# Editing a nanobody against a Clostridium ATP-cone domain

The binder covered a largely helical face of an ATP-cone domain-containing protein from Clostridium, where aliphatic and aromatic side chains lay among lysines. It was a nanobody of 125 residues, numbered here sequentially along the chain, as is the target. All structures and binding changes came from computation, and none was measured at the bench.

Target sequence: MNVIKKDGSIQNLNIEKIQTSIINASNDINFSLNSSDIKDISNEIITVLNKIRKDNTSTYELVGITIKSLIKLGFRDIAKSYFSHNLI

Starting nanobody: QVQLVESGGGSVQAGGSLRLSCAASGRTSSIGSVAWFRQAPGKERENVAVIFLDVDLTYYAESVKGRFTISRDNAKNTVYLQMNSLKPEDTAVYYCAADSKRFSVSTDESEFEYWGQGTQVTVSS

Predicted complex (target, then binder):
């Protein structure tokens, strides 16, 4: 799975970078995610990506999927923080 | 195809309020997010606010946080920008824009396919 960046460059999907961004967003609102929560959020993101994409996604789509995944799993406050910091 | 029509612009004294409306028509069910942008004379167009419709999450530019509120009325296919405590530096043409890529969200104007023609907001000191 490749990610088309804002500048048109292409990178491999790095789920660890997404997890880091989620953790940073949760820390900004003084909320601690445990490893099980991070795993569940990551699995939901990958599940949605695999349903809607074959080869490529974009940074903008990845941000949107991450926000929807966070909300689906009950992390609306983290989703709001993530939205504020990862909108590009 | 989607059409966007802004209304509610006008002239107001500093400290005043205005409410902009963005009425959407056409294939509106595909719209993922709606944004307000503004362009002051001699400046580049800038994002003011975004609403991610499916989840009702909102984003505001730092210069307008606490003064502007983006909201929607699903029954009317209309998005609003409530502008309070207006300042002369808010003077600009305000544009409504829509992104029809369902999962995508951005403040980058290049990601918005549909644009209104703009409405003028003038704030006098």
């Amino acid at each position: 799975m490749n990610v088309i960046k804002k500048d048109g460059s292409i990178q491999n999907l790095n789920i660890e970078k997404i997890q880091t961004s989620i953790i940073n967003a949760s820390n900004d609102i003084n909320f601690s995610l445990n490893s099980s929560d991070i795993k569940d959020i990551s699995n939901e993101i990958i599940t949605v990506l695999n349903k809607i994409r074959k080869d490529n996604t974009s940074t903008y789509e990845l941000v949107g999927i991450t926000i929807k995944s966070l909300i689906k799993l009950g992390f609306r406050d983290i989703a709001k923080s993530y939205f504020s910091h990862n909108l590009i | 195809q989607v059409q966007l029509v802004e209304s509610g612009g006008g002239s107001v004294q500093a400290g005043g309020s205005l409410r902009l409306s963005c009425a959407a028509s056409g294939r509106t069910s595909s719209i993922g997010s709606v944004a307000w942008f503004r362009q002051a004379p001699g400046k580049e167009r800038e994002n003011v606010a975004v609403i991610f419709l499916d989840v009702d999450l909102t984003y505001y530019a730092e210069s307008v946080k606490g003064r502007f509120t983006i909201s929607r009325d699903n029954a009317k296919n209309t998005v609003y920008l409530q502008m309070n405590s207006l300042k002369p530096e808010d003077t600009a043409v305000y544009y409504c824009a829509a992104d029809s890529k369902r999962f995508s969200v951005s403040t980058d104007e290049s990601e918005f396919e549909y644009w209104g023609q703009g409405t003028q907001v003038t704030v006098s000191s």

Initially, the binder's CDR2 loop lay against the target's Ile67, Lys68, Ile71 and Phe83, while CDR3 gathered around the target's Tyr60. Each mutant was made from the incumbent, the best design so far, and compared with it.

## Phenylalanine in place of Ser104

The first edit put phenylalanine in place of Ser104 in CDR3, and the predicted hold on the target loosened. Both side chains packed against the target's Tyr60. The binder's Phe103 gained contact with target Gly64, but its Val105 lost a backbone hydrogen bond to Tyr60, suggesting that the ring displaced the loop. Serine stayed.

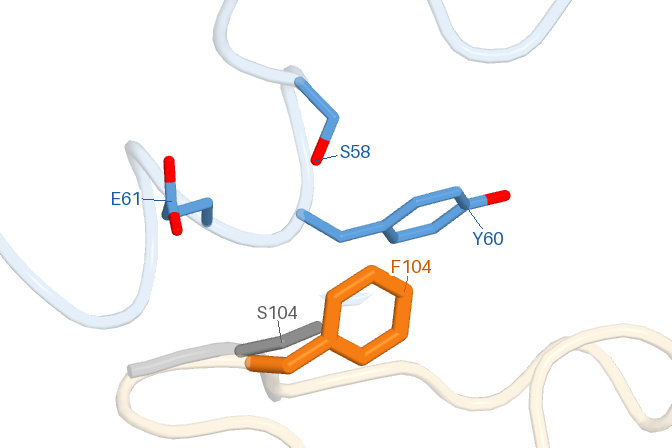
Phenylalanine (new, orange) in place of Ser104 (old, gray), with target Ser58, Tyr60 and Glu61 (blue). The close-ups each come from a single predicted structure, whose polar contacts are dashed; a bond that most other predictions lack is treated as absent in the text.

## Isoleucine in place of Phe103

With isoleucine in place of Phe103 in CDR3, predicted binding was reduced. The ring had lain against the target's Ile52, Ile65 and Lys68. Isoleucine kept Ile65 and met Glu61 but missed the others, probably because a short, branched chain could not span the patch. Phenylalanine stayed.

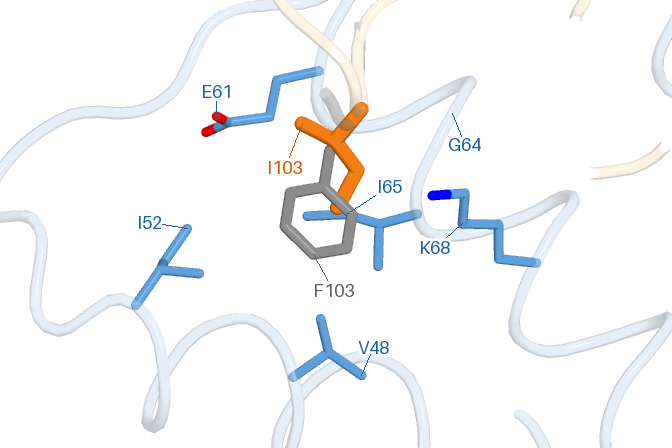
Isoleucine in place of Phe103, with target Ile52, Glu61, Ile65 and Lys68.

## Alanine in place of Val105

The mutant with alanine in place of Val105 was expected to bind far more weakly than the incumbent. This CDR3 valine had paired its backbone with the target's Tyr60 and packed against Val63, Phe83 and Leu87. The mutant had no reliable bound structure, so losing that hydrophobic filling was only a plausible cause. Valine was retained.

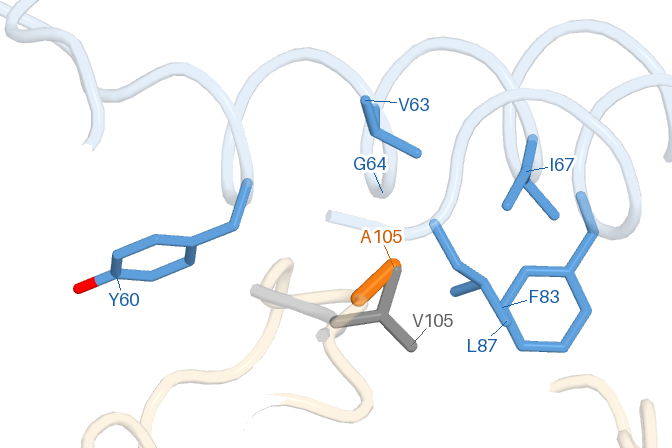
Alanine in place of Val105, with target Tyr60, Val63, Phe83 and Leu87.

## Alanine in place of Ser104

Alanine in place of Ser104 left predicted binding about equal to the incumbent's. Alanine rested on the target's Tyr60 as serine had, implying that the hydroxyl contributed little. The incumbent stood.

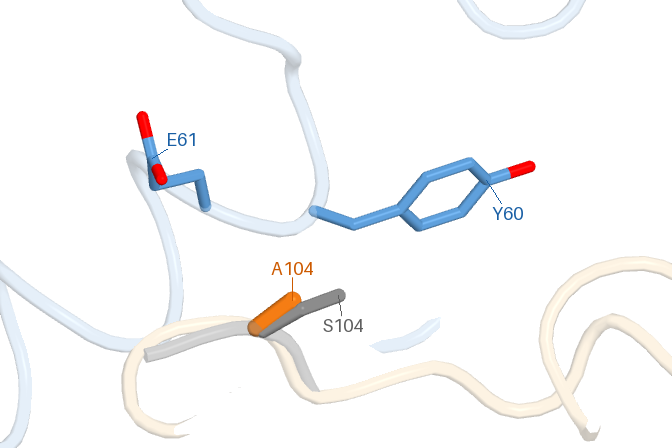
Alanine in place of Ser104, with target Tyr60 and Glu61.

## Threonine in place of Ser106

Threonine in place of Ser106, also in CDR3, raised predicted affinity. Threonine preserved the packing on the target's Tyr60 and added a hydrogen bond to the backbone of target Ile88. Its extra methyl group may have helped orient the hydroxyl. This mutant became the incumbent.

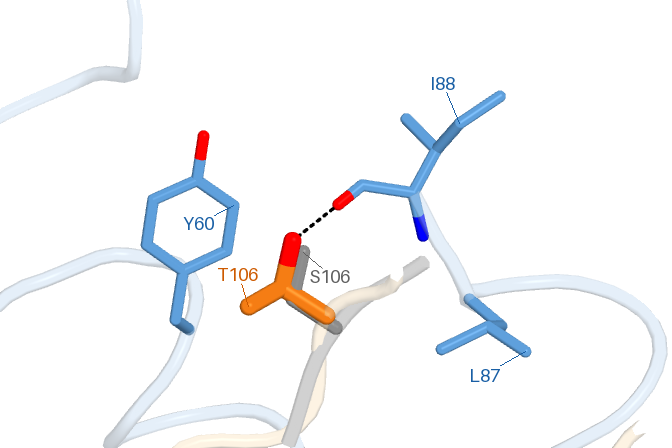
Threonine in place of Ser106, with target Tyr60, Leu87 and Ile88.

## Phenylalanine in place of Ser104, with Thr106 present

Given phenylalanine in place of Ser104 on this new background, predicted binding rose. Serine had only grazed the target's Tyr60 and Glu61, whereas the ring packed against both and reached Ser58. This time the binder's Val105 kept its backbone hydrogen bond. The same edit had hurt alongside Ser106, so threonine apparently let the loop accommodate the ring. Phe104 was carried forward.

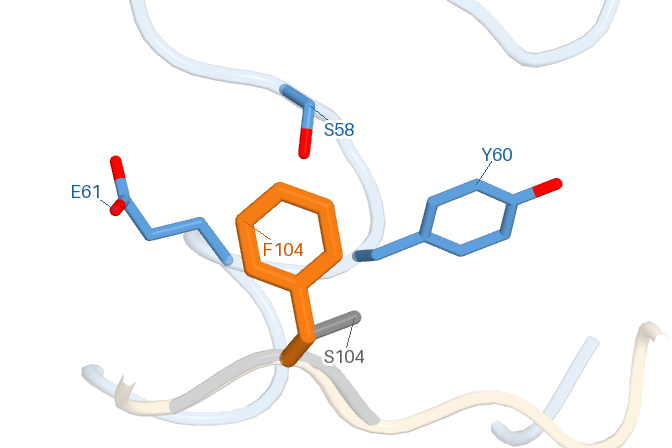
Phenylalanine in place of Ser104, with target Ser58, Tyr60 and Glu61.

## Serine in place of Val105

The next edit put serine in place of Val105, and the predicted hold became far looser. Valine had been nestled among the target's Val63, Gly64, Ile67 and Phe83, and serine gave no trustworthy pose. Serine and alanine both offer the same backbone groups as valine, so their shared result pointed to a need for nonpolar bulk. Valine stayed.

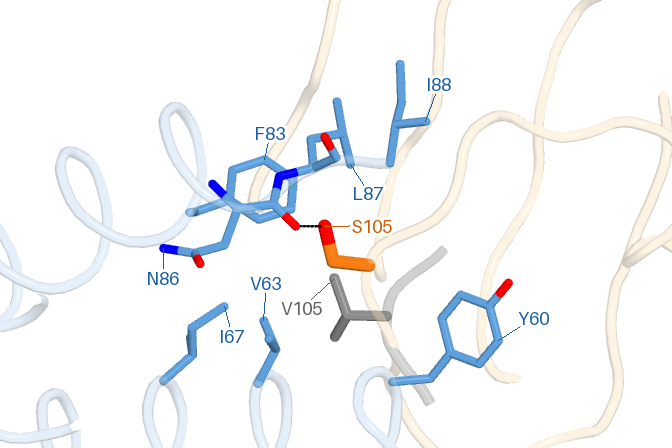
Serine in place of Val105, with target Tyr60, Val63, Ile67 and Phe83.

## Leucine in place of Phe52

With leucine in place of Phe52 in CDR2, predicted binding was reduced. By now the ring sat against the target's Phe83 and Leu87, and leucine exchanged Leu87 for Ile67. Nearby, the binder's Val55 moved from target Ile67 and Lys68 to Ile71, its Asp54 traded a backbone hydrogen bond to Lys68 for a salt bridge, and its Val50 met Phe83. The flat ring probably seated the loop better, and it was kept.

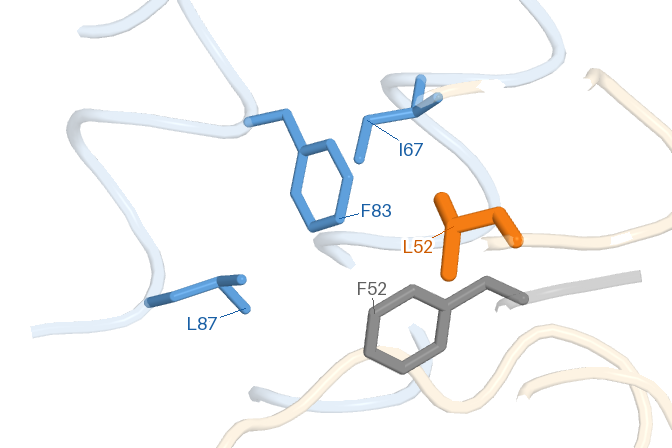
Leucine in place of Phe52, with target Ile67, Phe83 and Leu87.

## Valine in place of Glu111

The mutant with valine in place of Glu111 in CDR3 was expected to bind about as tightly as the incumbent. Either residue packed on the target's Tyr60, so the charge seemed dispensable. Glutamate remained.

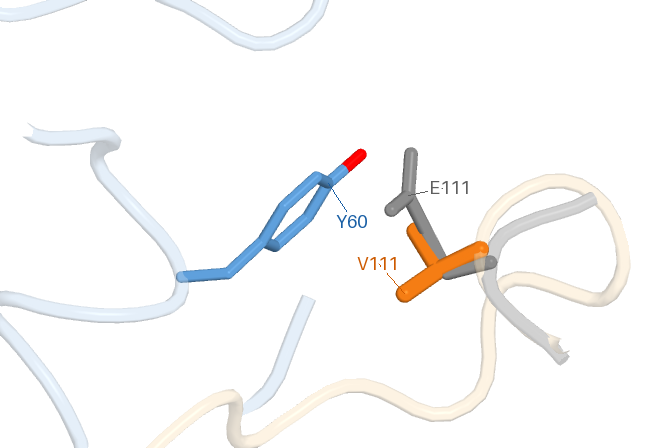
Valine in place of Glu111, with target Tyr60.

## Leucine in place of Val55 and alanine in place of Phe103

Leucine in place of Val55 in CDR2, together with alanine in place of Phe103, made predicted binding far worse. Leucine kept valine's contacts with the target's Ile67 and Lys68, while alanine retained Gly64 but lost Ile65 and Lys68. The binder's Asp54 also lost its hydrogen bond to Lys68, and its Phe104 left target Ser58. Removing the ring was the likelier cause, though the edits were not separated. Neither was kept.

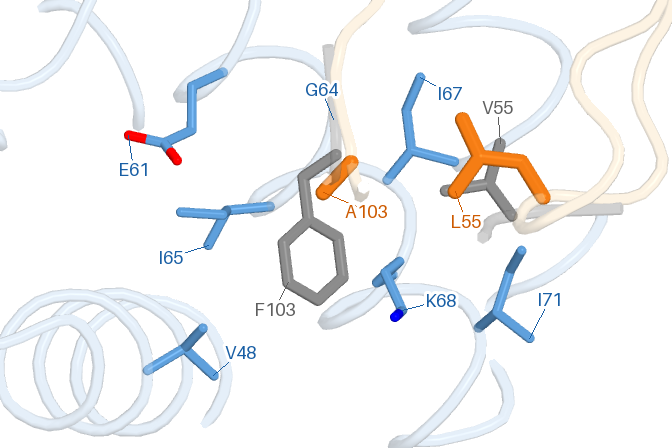
Leucine in place of Val55 and alanine in place of Phe103, with target Gly64, Ile65, Ile67 and Lys68.

## Tyrosine in place of Phe52

Tyrosine in place of Phe52 sharply lowered predicted affinity. It touched the target's Phe83 but no longer Leu87. The binder's Asp54 again switched to a salt bridge with Lys68, its Val55 reached target Ile71 and Arg76, and its Phe104 lost Ser58. The added hydroxyl may have been too large or too polar for this hydrophobic spot. Phenylalanine stayed.

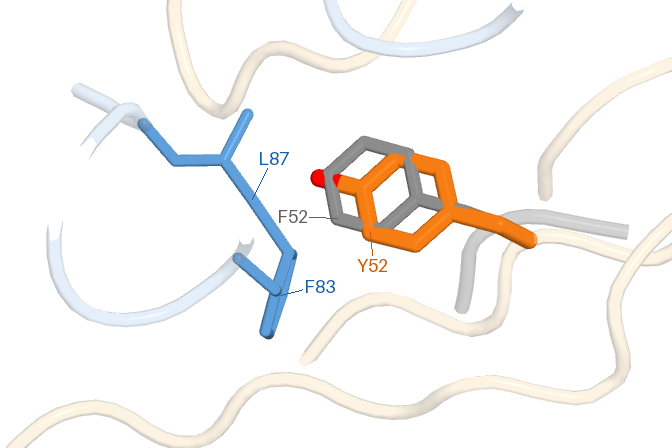
Tyrosine in place of Phe52, with target Phe83 and Leu87.

## Glutamate in place of Thr58

Given glutamate in place of Thr58 in CDR2, predicted binding stayed about level. Both residues merely brushed the target's Phe83, which presumably left the new charge little to affect. Threonine remained.

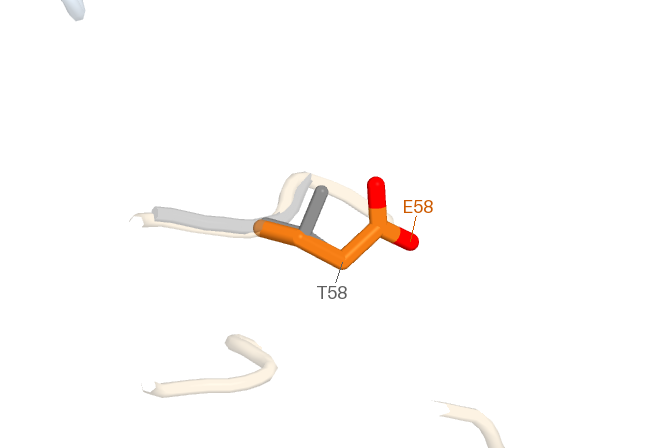
Glutamate in place of Thr58, with no target residue close enough to draw.

## Isoleucine in place of Glu111

With isoleucine in place of Glu111, the predicted hold was neither appreciably tighter nor looser. Packing on the target's Tyr60 persisted, although the binder's Phe104 lost touch with Ser58. As with valine, a hydrophobic side chain seemed to earn nothing here, and the incumbent stood.

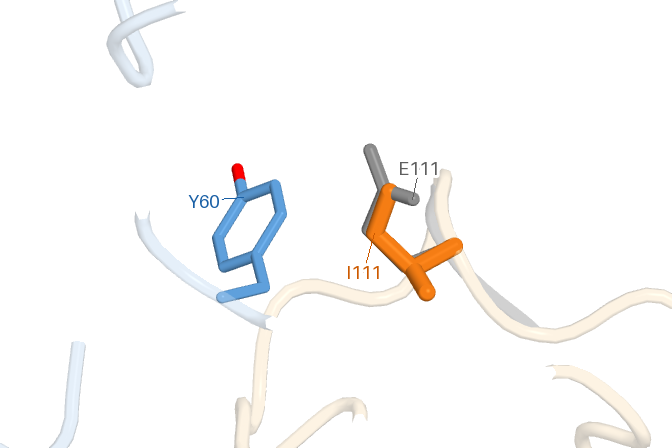
Isoleucine in place of Glu111, with target Tyr60.

## Phenylalanine in place of Leu57 and histidine in place of Phe104

After phenylalanine was put in place of Leu57 in CDR2 and histidine in place of Phe104, predicted binding was reduced. Phe57 extended leucine's contact with the target's Phe83 to Ile67, Ile71 and Lys80, and the binder's Asp56 formed a salt bridge with target Arg76. However, His104 held only Tyr60, giving up Ser58 and Glu61, while the binder's Phe52 lost Leu87 and its Phe103 lost Gly64. Either the bulkier Phe57 or the more polar His104 could have been responsible. Both were dropped.

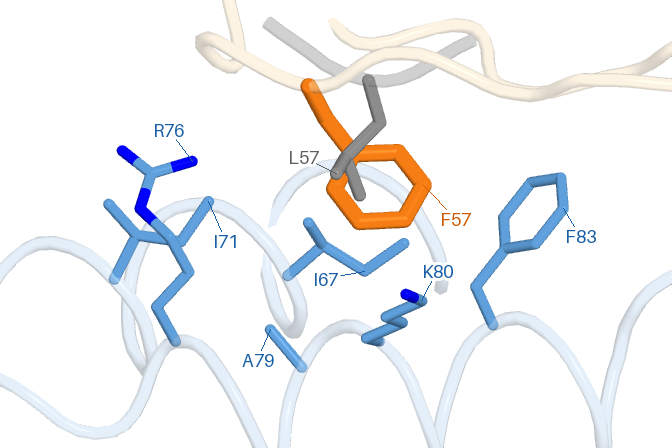
Phenylalanine in place of Leu57, with target Ile67, Ile71, Lys80 and Phe83.

## Isoleucine in place of Phe103 and asparagine in place of Asp108

The mutant with isoleucine in place of Phe103 and asparagine in place of Asp108, both in CDR3, was expected to bind far more weakly. Phe103 had covered the target's Gly64, Ile65 and Lys68, whereas Asp108 only skimmed Lys6, Tyr60 and Ile88. No dependable pose emerged to explain the result. Isoleucine alone had hurt an earlier design, but asparagine's share remained unknown. Neither edit was kept.

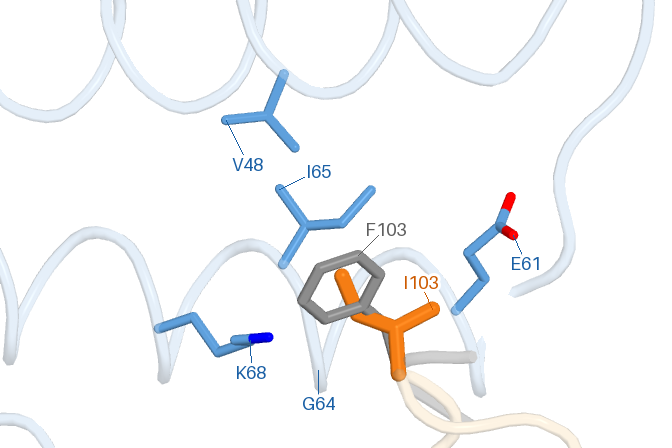
Isoleucine in place of Phe103, with target Gly64, Ile65 and Lys68.

## Methionine in place of Leu57 and arginine in place of Lys101

Methionine in place of Leu57, with arginine in place of Lys101 in CDR3, improved predicted binding. Leucine had packed only on the target's Phe83, while methionine also reached Ile67, Ala79 and Lys80, although the binder's Val105 lost Gly64. Neither residue at position 101 made steady contact. A flexible chain fitting between the helices was a plausible explanation, but methionine was never tested alone. Both edits entered the incumbent.

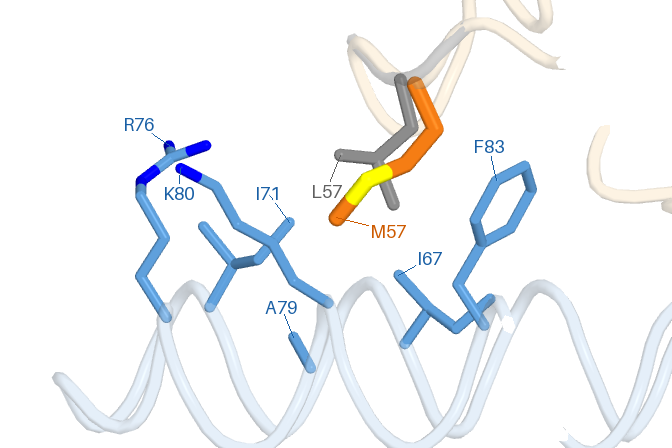
Methionine in place of Leu57, with target Ile67, Ala79, Lys80 and Phe83.

## Arginine in place of Phe52

Arginine in place of Phe52 greatly lowered predicted affinity. The ring had packed on the target's Phe83 and Leu87, and the mutant could not be placed with confidence. A charged side chain probably suited that nonpolar patch poorly. Phenylalanine stayed.

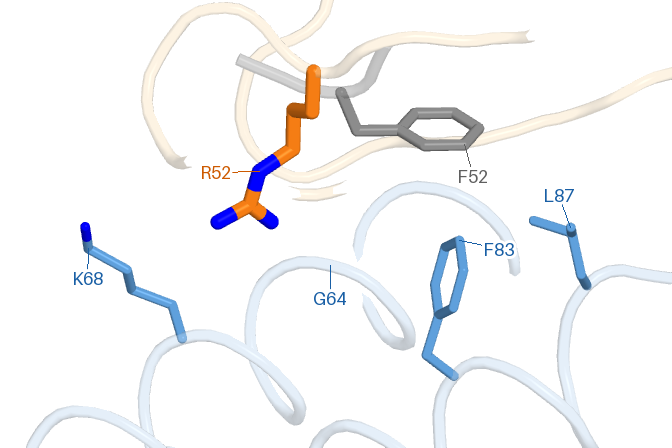
Arginine in place of Phe52, laid onto the earlier design's pose, with target Gly64, Lys68, Phe83 and Leu87.

## The best design and what this target wants

The best design carried Met57, Arg101, Phe104 and Thr106. It had a confidently modelled interface and was predicted to bind far better than the starting nanobody.

Final nanobody: QVQLVESGGGSVQAGGSLRLSCAASGRTSSIGSVAWFRQAPGKERENVAVIFLDVDMTYYAESVKGRFTISRDNAKNTVYLQMNSLKPEDTAVYYCAADSRRFFVTTDESEFEYWGQGTQVTVSS

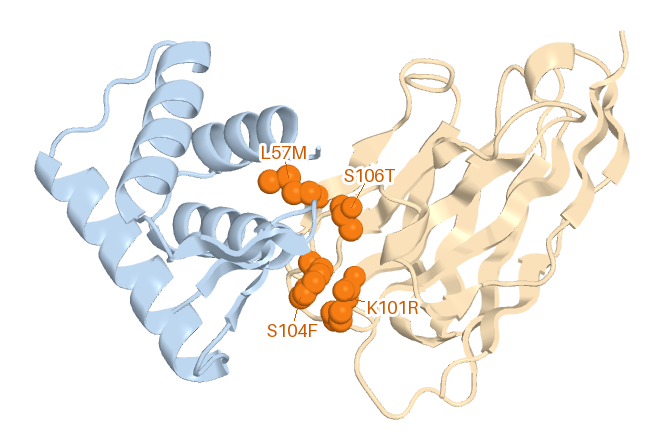
The final complex, with the target pale blue, the binder pale orange and side chains differing from the start as orange spheres.

The predictions favored a hydrophobic core built on three binder residues. Phe52 covered the target's Phe83 and Leu87, and Phe103 covered Ile52, Gly64, Ile65 and Lys68. Val105 packed against Val63 and Phe83 while pairing its backbone with Tyr60.

Around that core, they favored threonine at binder position 106, although its hydrogen bond to Ile88 was absent from the final model. Phenylalanine at 104, lying over the target's Ser58, Tyr60 and Glu61, helped only with that threonine present. Methionine at 57 was favored in company with Arg101, while positions 58 and 111 were indifferent to the edits tried.

The predictions argued against shrinking Val105, removing the ring at 103, or putting an aliphatic, hydroxylated or charged side chain in place of Phe52. They also cautioned against trusting a new salt bridge, since mutants that gained one at the target's Lys68 or Arg76 lost hydrophobic packing elsewhere and were predicted to bind more weakly.